Mutants of a nanobody against an Arcanobacterium PTS IIB component

The target was the N-acetylglucosamine-specific IIB component of a PTS system from Arcanobacterium.

Target sequence: MKLFADEVVLGLGGRDNVLEVTPAYTRIRVEVASLALVNEDLLRAAGAIGIVRQKGHVHLIIGSQANELAEQLSASCVSLRTDSRSLR

Starting nanobody, numbered sequentially along the chain: QVQLQESGGGLVQPGGSLRLSCAASGFTSSSRYMYWVRQAPEKGLEWVSTILSSGDQTYYKDSVKGRFTVSRDNAKNTLYLQMNSLKPEDAAQYYCATRDVRYVNGPYYRGQGTQVTVSS

All structures and outcomes described here were computed predictions, and none was measured in an experiment.

(1) The binder was altered by S29→F + Y108→L, and its predicted grip on the target was thereby tightened. In CDR3, Y108 had rested against target M1, whereas L108 lay against target F4, a ring already contacted by binder V37, L45 and W47. Position 29 in CDR1 made no lasting target contact with either side chain. Binder Y59 also gained packing against target N39. Leucine plausibly extended the hydrophobic cluster around F4, but neither mutation was tested alone. Both were carried forward.

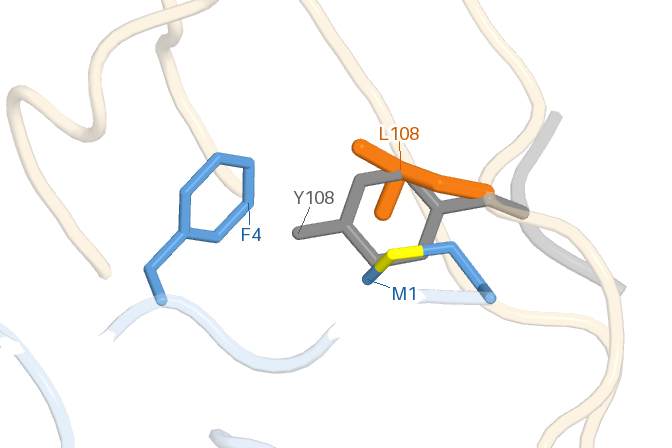
Y108→L is shown with target M1 and F4, with the old side chain in gray, the new one in orange and target residues in blue. In every panel, a dashed line is a polar contact in that particular model; some don't hold up in repeat predictions, and the text doesn't count them.

(2) In terms of predicted binding, Y33→F was a large step backward from the running best. Y33 in CDR1 had packed against A45 in a target helix, and the mutant could not be placed on the target with confidence. Phenylalanine keeps the ring and lacks only the hydroxyl, which suggested that this group mattered, although the packing contact did not explain why.

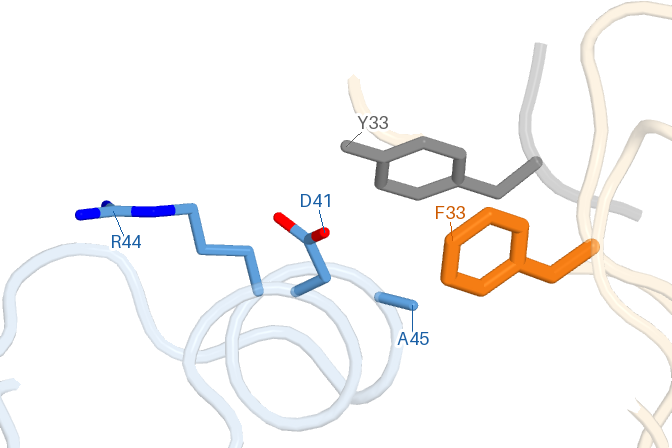
Y33→F is shown with target D41, R44 and A45.

(3) According to the structural model, Y33→V + Q57→D greatly decreased binding to the target. In the running best, Y33 lay against target A45 and Q57 in CDR2 grazed target D41; the mutant had no reliable binding pose. Valine may have been too short to replace the ring, and aspartate may have been repelled by D41, but the two effects could not be separated.

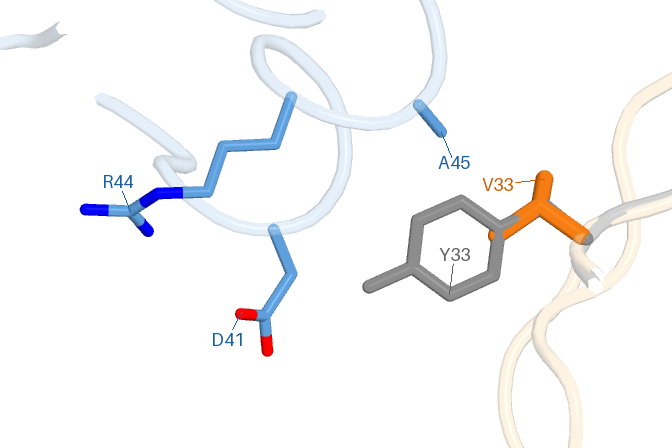
Y33→V is overlaid on the earlier design's pose, with target D41, R44 and A45.

(4) The binder was altered by Q57→Y, which greatly loosened its modelled grip. The glancing contact of Q57 with target D41 disappeared, and tyrosine found no stable partner. Elsewhere, binder W47 lost its hydrogen bond to target E7, while binder R99 lost its packing against target M1 and its hydrogen bond to the backbone of target A45. The bulky ring thus appeared to disturb how the wider interface was seated.

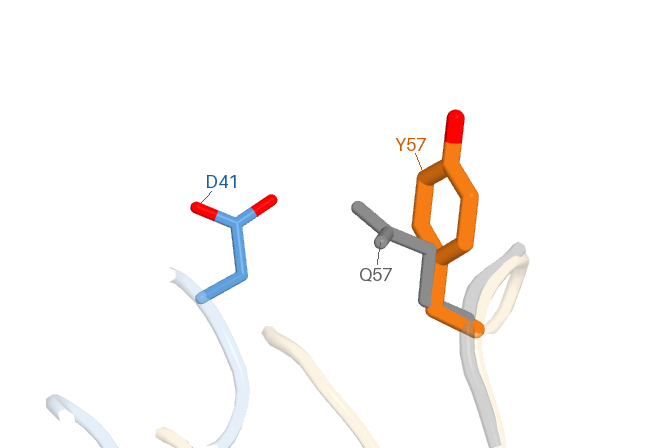
Q57→Y is shown with target D41.

(5) For computed binding, R99→V was a major setback relative to the running best. R99 in CDR3 had lain against target M1 and formed hydrogen bonds to the backbone of target A45 and A46. With valine, no dependable pose was obtained. Arginine can reach backbone carbonyls and donate hydrogen bonds to them, and a short nonpolar side chain presumably could not fill that role.

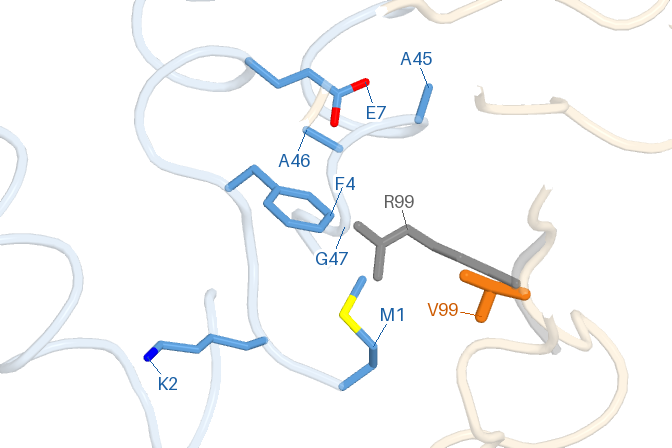
R99→V is overlaid on the earlier design's pose, with target residues including M1, A45 and A46.

(6) The structural model indicated that S31→D + Y33→F sharply decreased binding. S31 in CDR1 had made no persistent target contact, while Y33 had packed against target A45. The placement of the mutant was uncertain. Because Y33→F alone had produced a similar result in mutant 2, the aspartate evidently did not rescue it, and its own effect remained unknown.

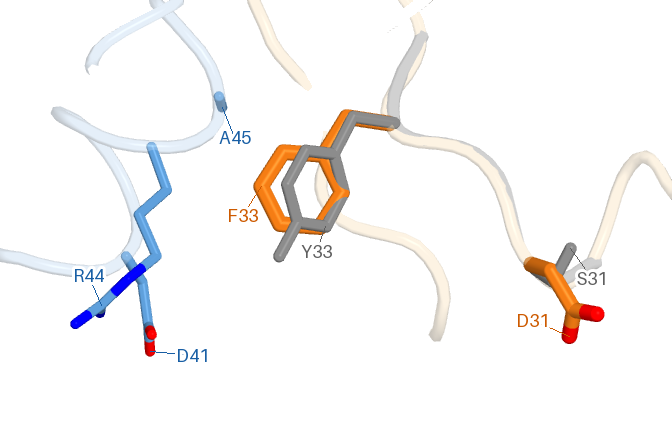
S31→D + Y33→F is shown with target D41, R44 and A45, overlaid on the earlier design's pose.

(7) The binder was altered by Y35→R + N105→L, and its predicted grip was loosened. Y35 in CDR1 had packed against target A45 and hydrogen-bonded to its backbone; R35 instead formed a salt bridge with target E7. In CDR3, the main-chain hydrogen bond between N105 and target M1 was lost, and L105 made no lasting contact. Binder Y59 also lost its packing against target N39, and binder R99 its bonds to the backbone of target A45 and A46. The new charge pair apparently did not offset these losses, which could not be assigned to either mutation alone.

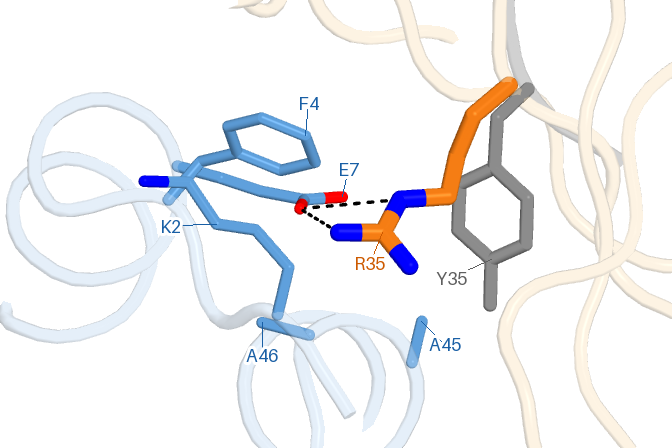
Y35→R is shown with target K2, F4, E7, A45 and A46.

(8) In terms of expected binding, L52→R fell far behind the running best. L52 in CDR2 had packed against target D41, whereas arginine only brushed it and formed no salt bridge despite the opposite charge. The hydrogen bond from binder W47 to target E7 and the packing of binder R99 against target M1 were also lost. A compact nonpolar side chain seemed to fit here better than a long charged one.

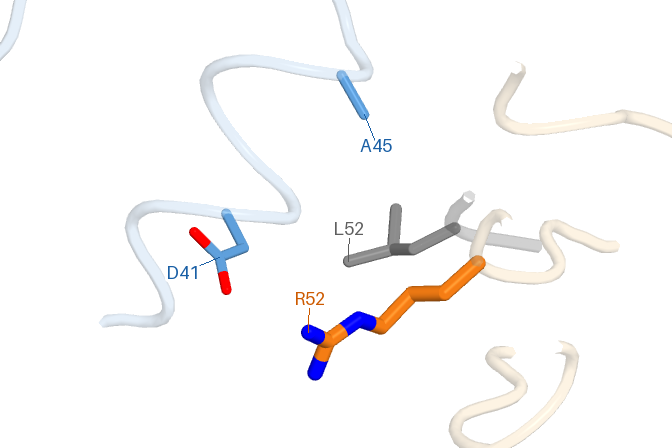
L52→R is shown with target D41 and A45.

(9) According to the structural model, Y35→L greatly decreased binding. Y35 had supplied both packing and a backbone hydrogen bond at target A45, and the leucine mutant yielded no trustworthy complex. Together with mutant 7, this suggested that the position needed tyrosine's combination of a ring and a well-placed hydroxyl, which neither leucine nor arginine offers.

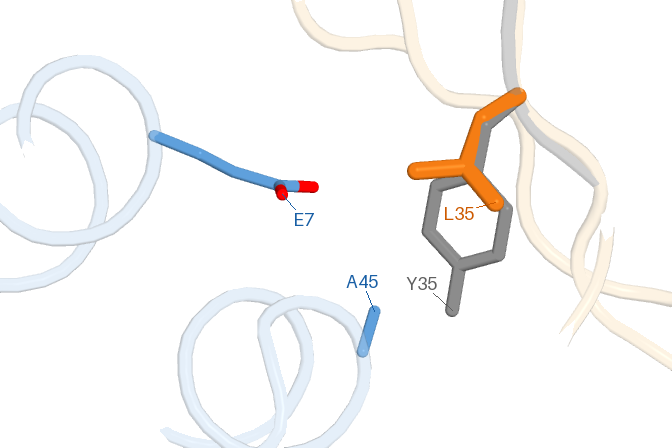
Y35→L is overlaid on the earlier design's pose, with target E7 and A45.

(10) The binder was altered by R99→L, and its computed hold on the target became much weaker. As with valine, the binding pose could not be established. Leucine is larger and might in principle pack against target M1, but its side chain cannot hydrogen-bond to the backbone of target A45 or A46. Both substitutions therefore pointed to a need for arginine's reach and polar tip.

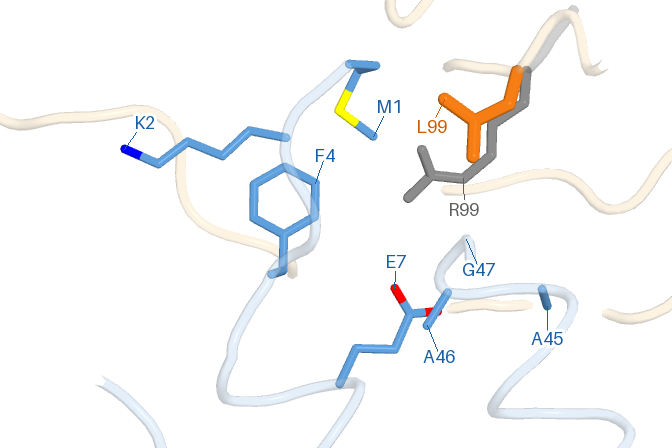
R99→L is overlaid on the earlier design's pose, with target residues including M1, A45 and A46.

(11) In terms of predicted binding, V101→F was an improvement over the running best. V101 in CDR3 had made no consistent contact, whereas F101 packed against target M1 and A45. The larger ring probably reached nonpolar surface that valine could not. Framework residue E46 of the binder also came close to the similarly charged target D6, but any repulsion did not cancel the gain. F101 was carried forward with F29 and L108.

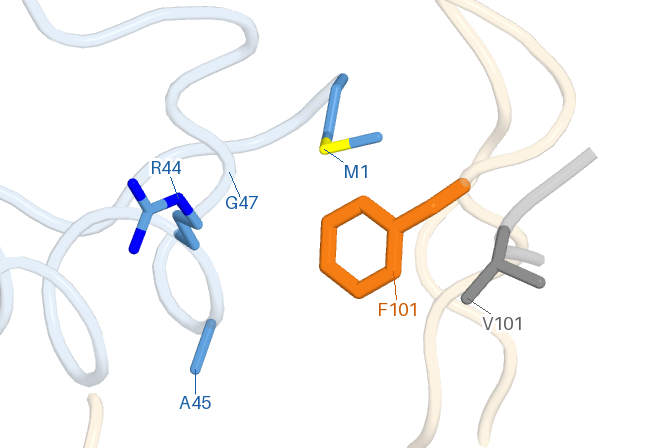
V101→F is shown with target M1, R44, A45 and G47.

(12) In the structural model, Q57→Y, now made on the running best containing F101, greatly decreased binding. Tyrosine again gave up the light contact with target D41 without forming another, and this time binder Y59 lost its packing against target N39. These small changes did not fully explain so large a drop, but the agreement with mutant 4 suggested that the ring was poorly accommodated here.

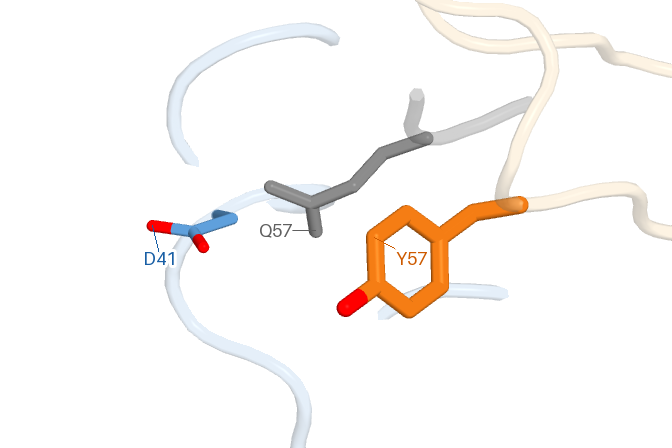
Q57→Y is shown beside target D41.

(13) The binder was altered by P107→E, and its predicted grip was thereby tightened. P107 in CDR3 had no regular partner, while E107 formed a salt bridge with target K2. Nearby, binder V104 gained a backbone hydrogen bond to K2, and binder N105 gained packing against target L3 and a hydrogen bond to the backbone of target G47. Both the charge pair and release from proline's backbone constraint may have helped the loop settle along the target's N-terminal segment. E107 was carried forward.

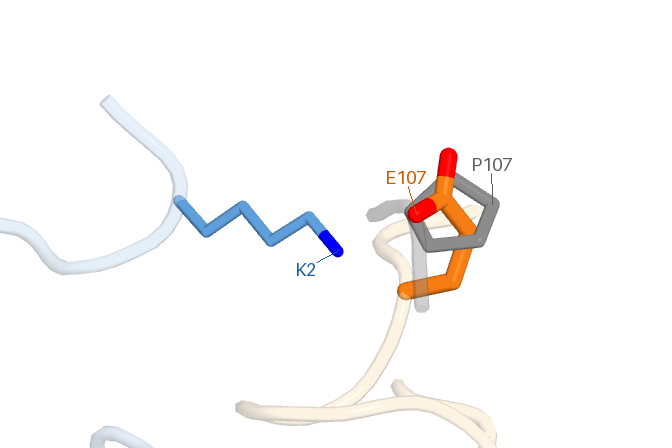
P107→E is shown with target K2.

(14) In terms of modelled binding, Y59→W was a step backward from the running best. Tryptophan preserved the packing of this CDR2 position against target L10, N39 and L42, but not the hydrogen bond to N39. Binder R99 regained a hydrogen bond to the backbone of target A45, which did not make up the difference. The tyrosine hydroxyl probably contributed something that a larger ring could not replace.

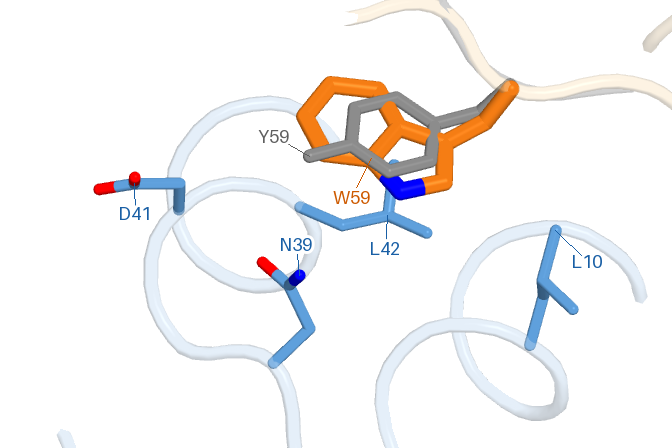
Y59→W is shown with target L10, N39, D41 and L42.

(15) According to the structural model, F101→Y decreased binding. F101 packed against target A45 in the running best, whereas Y101 only skimmed it. Binder V104 lost its backbone hydrogen bond to target K2, and binder N105 its packing against target L3. Binder R99 recovered its bonds to the backbone of target A45 and A46, and binder E46 was no longer close to target D6, but these changes did not compensate. The added hydroxyl may have shifted the ring and the adjoining loop.

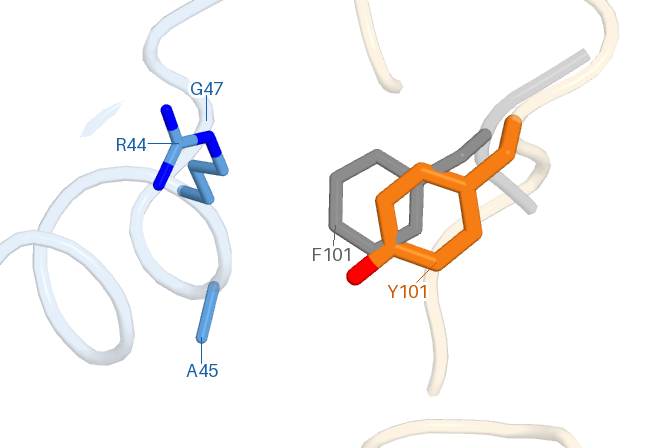
F101→Y is shown with target R44, A45 and G47.

(16) The binder was altered by F101→T, which loosened its expected grip. Threonine did not maintain the contact with target A45. Binder V104 lost its backbone hydrogen bond to target K2, and binder N105 no longer packed against target K2 or L3, although binder R99 again bonded to the backbone of target A45 and A46. A small polar side chain seemed unable to support the loop as phenylalanine had.

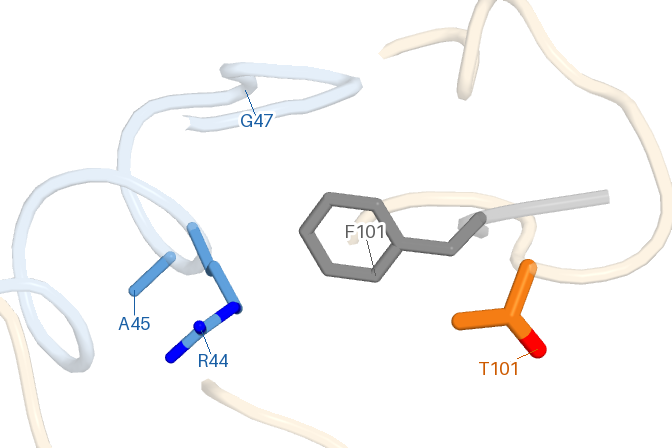
F101→T is shown with target R44, A45 and G47.

(17) For predicted binding, the reversion F101→V was a step down from the running best. Valine made no stable target contact, and the losses at binder V104 and N105 and the gains at binder R99 matched those of mutant 16. Since valine is a nonpolar counterpart of threonine, polarity alone could not explain the results. With mutants 11 and 15, this suggested that position 101 needed both size and a nonpolar tip.

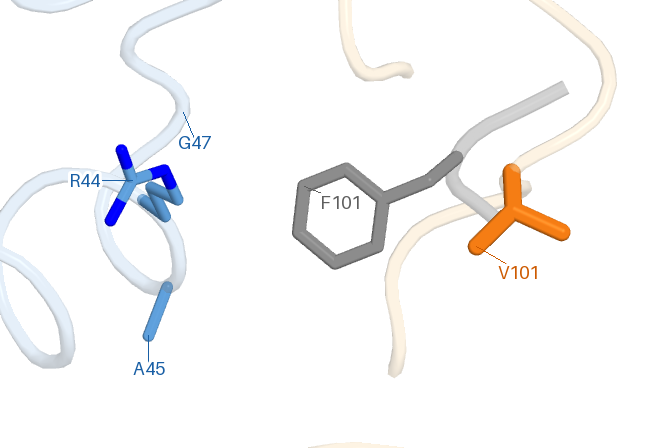
F101→V is shown with target R44, A45 and G47.

The best design overall was mutant 13, which carried S29→F + V101→F + P107→E + Y108→L. It was predicted to bind far better than the starting nanobody, and its interface was modelled with confidence.

Final sequence: QVQLQESGGGLVQPGGSLRLSCAASGFTFSSRYMYWVRQAPEKGLEWVSTILSSGDQTYYKDSVKGRFTVSRDNAKNTLYLQMNSLKPEDAAQYYCATRDFRYVNGELYRGQGTQVTVSS

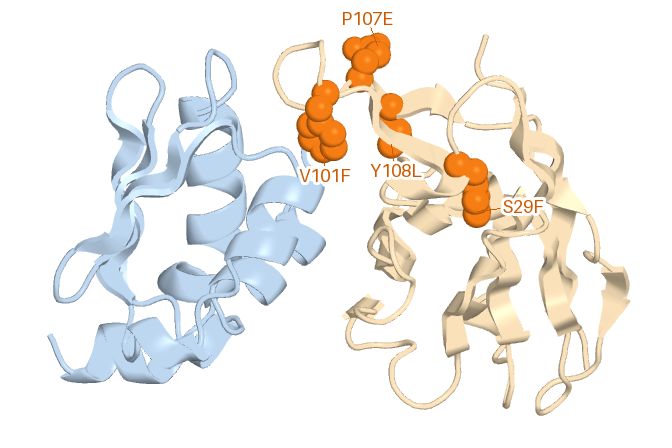
The whole final complex is shown with the target in pale blue, the binder in pale orange and the side chains that differ from the start as orange spheres.

The predictions favored a binder that engaged this target through its framework as well as its loops. Hydrophobic binder residues V37, L45, W47 and L108 gathered around target F4, although the benefit of L108 was never separated from that of F29. The acidic target helix was met by polar partners, with binder W47 and T50 hydrogen-bonding to target E7 and binder K61 pairing with target D6; these binder positions were not varied. Tyrosine was preferred at binder positions 33 and 35, against target A45, and at 59, where it packed against target L10 and L42 and bonded to target N39.

In CDR3, the predictions favored a long hydrogen-bond donor at 99, where arginine reached the backbone of target K2 in the final design, a nonpolar ring at 101 against target A45, and glutamate at 107 opposite K2. With these in place, binder V104 and N105 lay along target K2 and L3 and also contacted target G47, I49 and I62.

The predictions argued against removing the hydroxyl at binder position 33, placing aliphatic residues at 35 or 99, and introducing arginine at 52, tyrosine at 57, tryptophan at 59, or a small or hydroxyl-bearing residue at 101. Overall, they favored adding CDR3 contacts where few had existed while preserving the tyrosines at 33, 35 and 59 and the arginine at 99.